Engineer: What is the target, and where does the binder sit?

Analyst: It is KhpA, a bacterial RNA-binding protein. The binder, a nanobody, covers a helix, a neighbouring strand and nearby loops.

Engineer: The target sequence is: MSAPRDEFAADAAVNPAVDPADLPQGDELTIGQERVLELISYVVVNLVSHPADVTVDILHRQDRDVYQVKVNPEDLGRVIGKGGQTARALRVLLTAVSARTDQRIGLDIVE

The starting nanobody is: QVQLQESGGGLVQAGGSLRLSCAASGNISSFIVMGWYRQAPGKEREFVAAIVYDGKTYYADSVKGRFTISRDNAKNTVYLQMNSLKPEDTAVYYCASNLQFYWGQGTQVTVSS

A model of the two together, with the target as the first chain:
Amino acid sequence: MSAPRDEFAADAAVNPAVDPADLPQGDELTIGQERVLELISYVVVNLVSHPADVTVDILHRQDRDVYQVKVNPEDLGRVIGKGGQTARALRVLLTAVSARTDQRIGLDIVE
Amino acid sequence: QVQLQESGGGLVQAGGSLRLSCAASGNISSFIVMGWYRQAPGKEREFVAAIVYDGKTYYADSVKGRFTISRDNAKNTVYLQMNSLKPEDTAVYYCASNLQFYWGQGTQVTVSS
């Protein structure tokens, strides 16, 4: 299972002293951000075969919050879609949500 | 802010049973997916079980048939019923929610021979 962002590139061994509570905690979210997290979660778990492997991090960029969704490699194609069409549709949906909730939202899908 | 708190861990003889609870609080409106993960000393954290909003459940091969995940939406609580426990089930068990965004602090389960 891939875990928090700092584990993506070089996560080797986990030791007994490593507690999930010692890893970067999720930020305190506004209600609007929580709704976006729920929306992304809902869509993604219905597209994938391995929902337990999915993680999300929120990357706070200068001009927006990027929701980085990491999926099982076997599910990447399901979330991206043929020609990228599924990912584009999800980004379009989030753009509409951005306008309605006064949020600036990005989406990044990785394996 | 969502907070997750595990309970129900302890020491149990091999072949025994335990029931873990994960109570959720904070500004949560629904749980799309909740899961249990475990980490033994010196090992990587591994998936145990997950339950999706529609009631579908998923289990690691190592626990299928022995563990059952369930939830009570009225109490914002997820349960892990662990039967036929083995020494290799010894670990700290963590609850996580919404695509592993939120994590609890963990509860220790120790299974003795």

Analyst: Numbering runs sequentially along each chain, with no antibody scheme. All structures and outcomes here are computed predictions, plausible but unverified by measurement.

Engineer: What about Y to G at position 53 of the binder? That CDR2 tyrosine rests against target Y42 and hydrogen-bonds to N46.

Analyst: Predicted binding is far weaker, with no reliable placement. Glycine offers neither ring nor hydroxyl, so it probably removes an anchor.

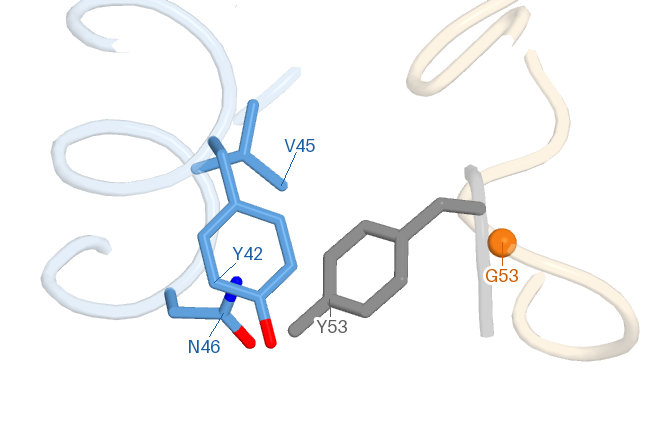
Y to G at position 53 near target Y42, V45 and N46, with the old side chain gray, the new orange and the target blue. Each close-up shows one of several predicted models, with close polar atoms joined by dashes; the text follows the consensus of the predictions, so the two can differ.

Engineer: Take Y to K at 53, F to W at 101 and Y to K at 102. In CDR3, F101 touches target L29, L37, V56 and I58, while Y102 hydrogen-bonds to target E34.

Analyst: The mutant underperforms badly in silico, and its position is uncertain. Disturbing these aromatics may cost packing, but their effects are inseparable.

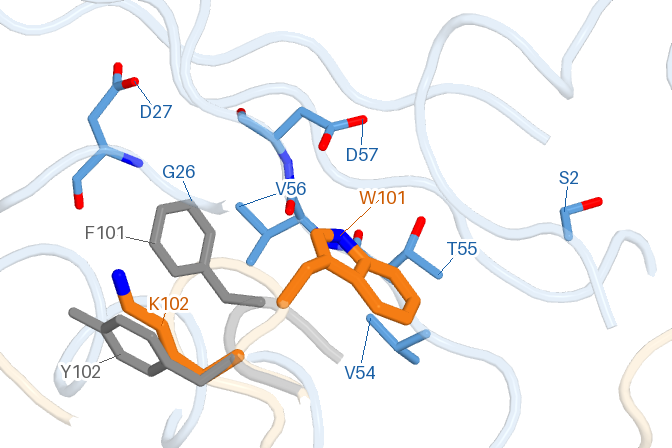
F to W at 101 and Y to K at 102, overlaid on the earlier pose near target G26, D27 and V56.

Engineer: And N to S at 27, in CDR1? The asparagine only grazes target I31 and E34.

Analyst: It is predicted to be harmless, but no improvement. Serine hydrogen-bonds to target E34 while binder Y102 stops doing so, perhaps an even trade. The starting design remains the current lead.

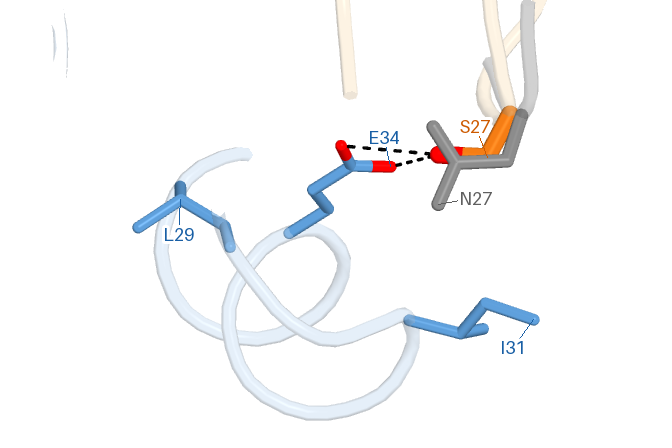
N to S at 27 near target L29, I31 and E34.

Engineer: How about N to H at 98, where the CDR3 asparagine touches target L37?

Analyst: That is predicted to strengthen binding, and becomes the current lead. Histidine keeps target L37 and hydrogen-bonds to E34 and E38. Its larger polar side chain seems to suit this acidic helix face, although the pose shifts and binder S29 and Q100 lose bonds to target E38 and V54, respectively.

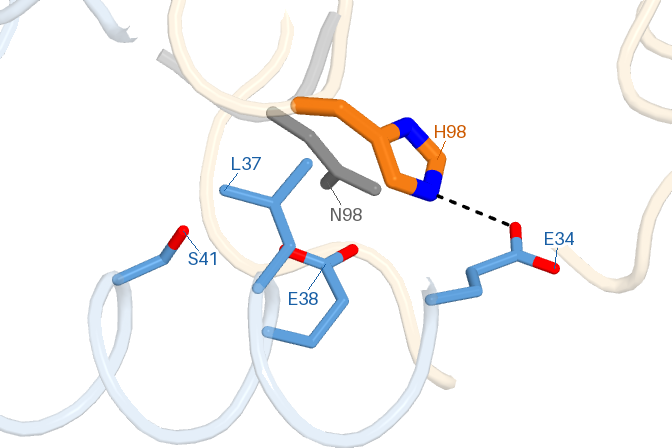
N to H at 98 near target E34, L37 and E38.

Engineer: What of S to L at 30? The CDR1 serine just brushes target E38.

Analyst: It is predicted to be harmful. Leucine leans on target E38, the pose moves, and binder H98 loses its packing there. A greasy side chain may be a poor neighbour for that carboxylate.

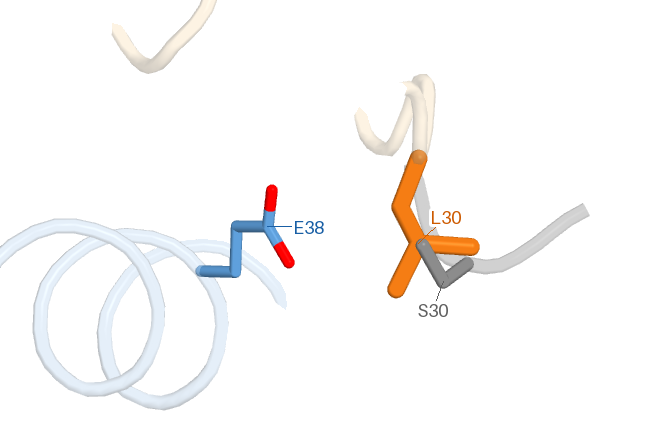
S to L at 30 beside target E38.

Engineer: Consider L to I at 99. This CDR3 leucine contacts target S41, V54, T55 and V56, and pairs its backbone with V56.

Analyst: Predicted binding is weaker. In a different pose, isoleucine touches target L37, S41 and V56 but loses V54, T55 and the backbone bond. Branching nearer the backbone probably spoils the fit against the strand.

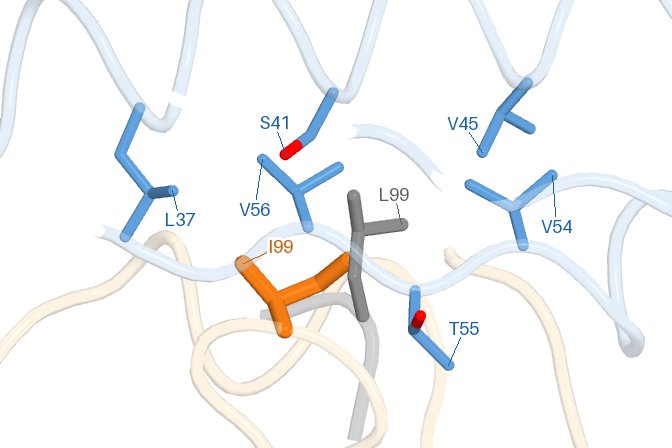
L to I at 99 near target L37, S41 and V54 to V56.

Engineer: Suppose L to I at 99 comes with Y to P at 53 and Y to Q at 102. The tyrosines currently touch target Y42 and N46, and L29, respectively.

Analyst: The combination is predicted to be very harmful, and no trustworthy pose emerges. It plausibly compounds the poor isoleucine fit with the loss of aromatic contacts.

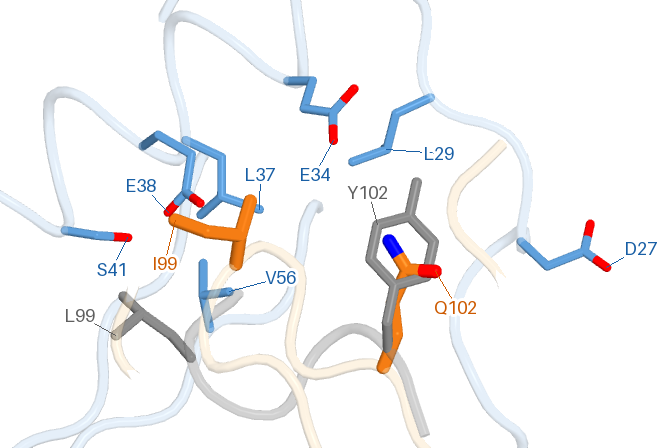
L to I at 99 and Y to Q at 102, overlaid on the earlier pose near target L29, L37 and V56.

Engineer: Now I to P at 28, V to L at 52 and F to Y at 101? I28 has no steady contact, V52 skims target V45 and P51, and F101 occupies the hydrophobic patch around target V56.

Analyst: This mutant outperforms in silico, so all its swaps join H98 in the current lead. Binder P28 stays uninvolved, L52 settles against target P51, and Y101 reaches target G26 and D27, hydrogen-bonding to the D27 backbone. As the pose shifts, binder S29 regains target E38 from H98. Better filling and the added hydroxyl may both help, but no swap is isolated.

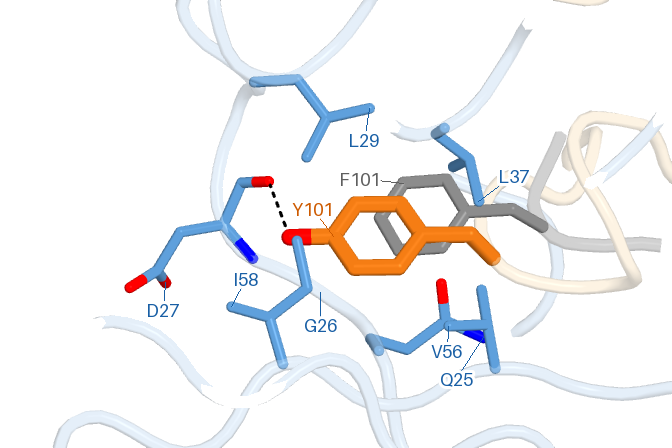
F to Y at 101 near target G26, D27, L29, V56 and I58.

Engineer: What does Q to E at 100 do? The CDR3 glutamine hydrogen-bonds to the backbone of target A52 and touches T55.

Analyst: It is predicted to weaken binding sharply, leaving no dependable pose. Glutamate cannot donate a hydrogen bond to a backbone carbonyl, and nearby target D53 may repel it.

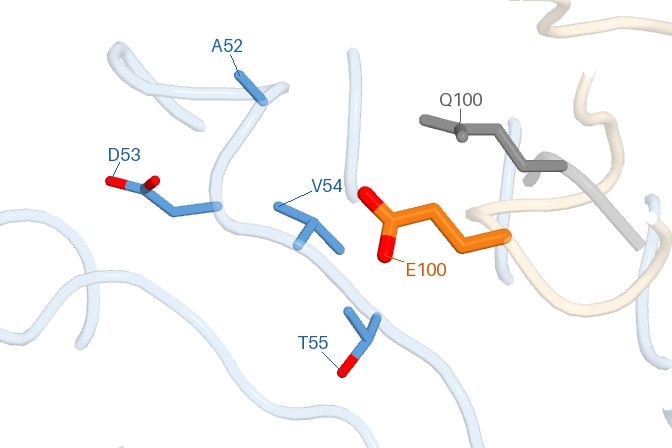
Q to E at 100 near target A52, D53 and T55.

Engineer: And L to K at 52, L to I at 99 and Q to F at 100? The originals meet target P51, the strand and A52, respectively.

Analyst: Predicted binding is much weaker. Lysine hydrogen-bonds to target N46, but isoleucine retains only S41 and phenylalanine scarcely reaches T55. Losing the bonds to the target backbone likely outweighs the new one.

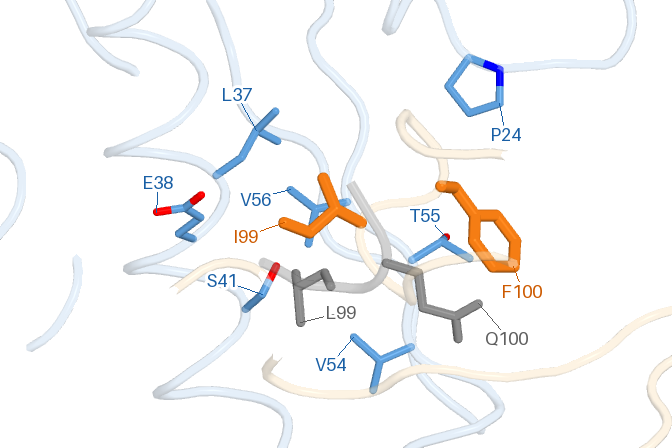
L to I at 99 and Q to F at 100 near target S41, T55 and V56.

Engineer: How about L to F at 52 alone, where leucine sits against target P51?

Analyst: It underperforms by a wide margin in silico. The ring touches target V45 and P51, but the pose shifts: binder I32 loses target V45, and binder H98 its bond to target E34. Despite gains elsewhere, the ring may be too bulky.

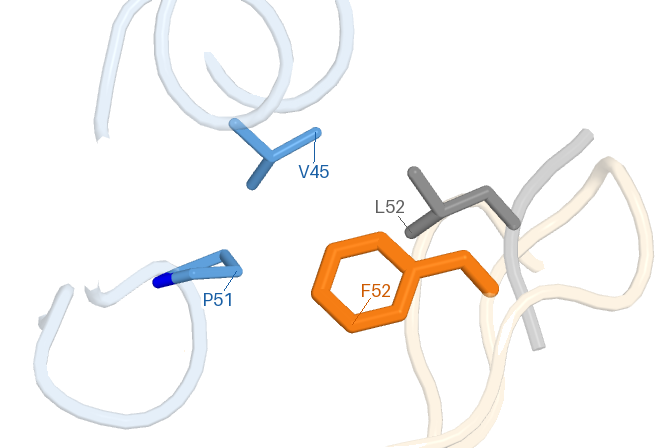
L to F at 52 near target V45 and P51.

Engineer: Take L to S at 99, Y to F at 101 and Y to E at 102. L99 grips the target strand, while the tyrosines hydrogen-bond to the backbones of target D27 and L29.

Analyst: Together they are predicted to be very harmful, with no credible placement. Serine likely gives up hydrophobic packing, and glutamate adds negative charge to an acidic neighbourhood, though neither can be singled out.

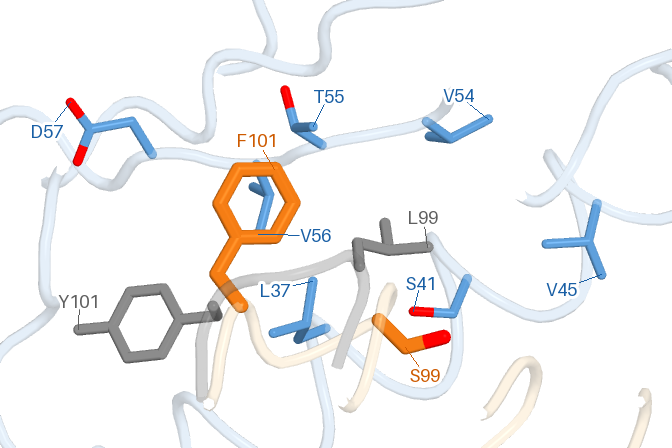
Y to F at 101 and L to S at 99, overlaid on the earlier pose near target L37, S41 and V56.

Engineer: What about Y to F at 58, H to G at 98 and Q to R at 100? Y58 touches target P51, H98 bonds to target E34, and Q100 to target A52.

Analyst: The mutant is predicted to weaken binding greatly. Phenylalanine keeps target P51 and arginine bonds to the D53 backbone, but glycine hardly touches anything. Losing histidine may matter, though the pose and CDR1 contacts also change.

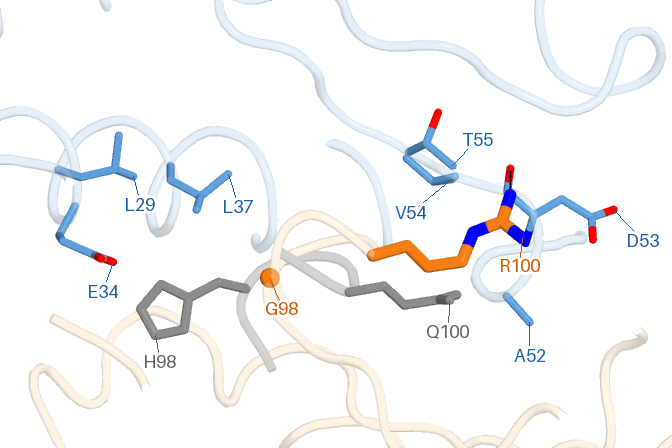
Q to R at 100 and H to G at 98 near target E34, L37, D53 and T55.

Engineer: Consider S to P at 29, Y to F at 53 and Y to F at 102. The originals hydrogen-bond to target E38, N46 and L29, respectively.

Analyst: Predicted binding is far weaker. The rings still touch target Y42, N46 and L29, but proline has no steady contact and those hydrogen bonds vanish. Hydroxyls therefore seem to matter, at least collectively.

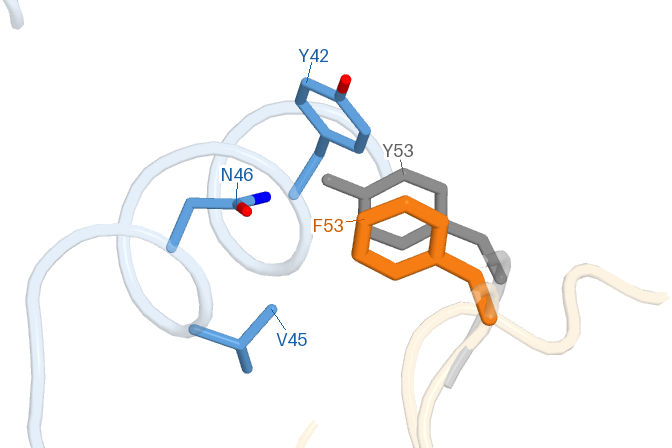
Y to F at 53 near target Y42, V45 and N46.

Engineer: And Y to A at 53, Y to F at 58 and L to K at 99? The originals contact target Y42 and N46, P51, and the strand, respectively.

Analyst: This underperforms heavily in silico, and the binder cannot be placed reliably. Alanine probably removes an anchor, while lysine brings charge into a largely nonpolar spot.

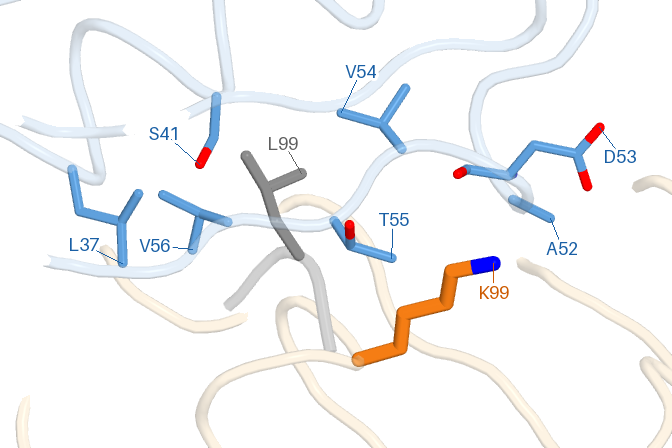
L to K at 99, overlaid on the earlier pose near target L37, S41 and V56.

Engineer: What of Y to F at 53, Y to S at 58 and Y to W at 102? These tyrosines meet target Y42 and N46, P51, and L29, respectively.

Analyst: The swaps are predicted to be very harmful together. Tryptophan still touches target L29, without the hydrogen bond, while binder F53 and S58 make no steady contact. The shifted pose suggests CDR2 loses much of its hold.

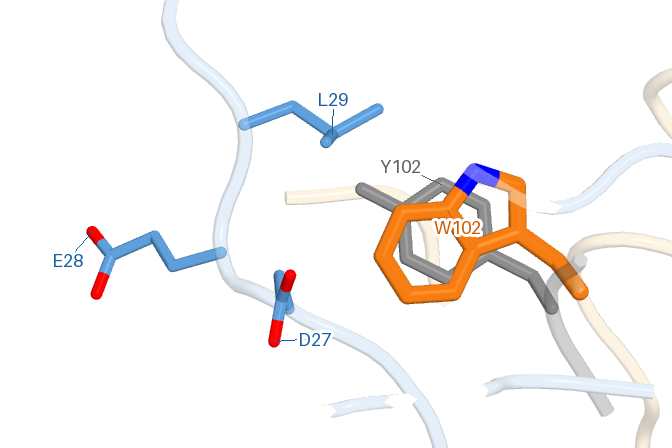
Y to W at 102 near target D27, E28 and L29.

Engineer: Which design is best overall?

Analyst: The one carrying P28, L52, H98 and Y101. Its predicted binding is far stronger than at the start, with a confidently modelled interface.

Its sequence is: QVQLQESGGGLVQAGGSLRLSCAASGNPSSFIVMGWYRQAPGKEREFVAAILYDGKTYYADSVKGRFTISRDNAKNTVYLQMNSLKPEDTAVYYCASHLQYYWGQGTQVTVSS

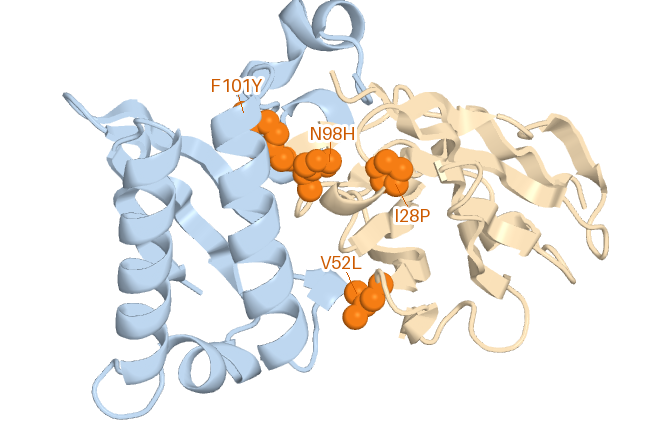
The final complex, with the target pale blue, the binder pale orange and the changed side chains as orange spheres.

Engineer: So what does this target want?

Analyst: Along the target strand, the predictions favor binder L99, paired with the V56 backbone, and a neutral donor, Q100, for target A52. On the helix, they favor binder H98 and small polar S30 near target E34 and E38, with Y53 meeting target Y42 and N46. Binder I32 adds hydrophobic cover, and framework Y37 and F47 hold target A52.

With less certainty, because the swaps are grouped, they favor serine at binder 29, leucine at 52 and tyrosine at 58 against target P51, and tyrosines at 101 and 102 for the target's D27 to L29 loop. They disfavor glycine at binder 53, isoleucine at 99, glutamate at 100, leucine at 30 and a bulky ring at 52.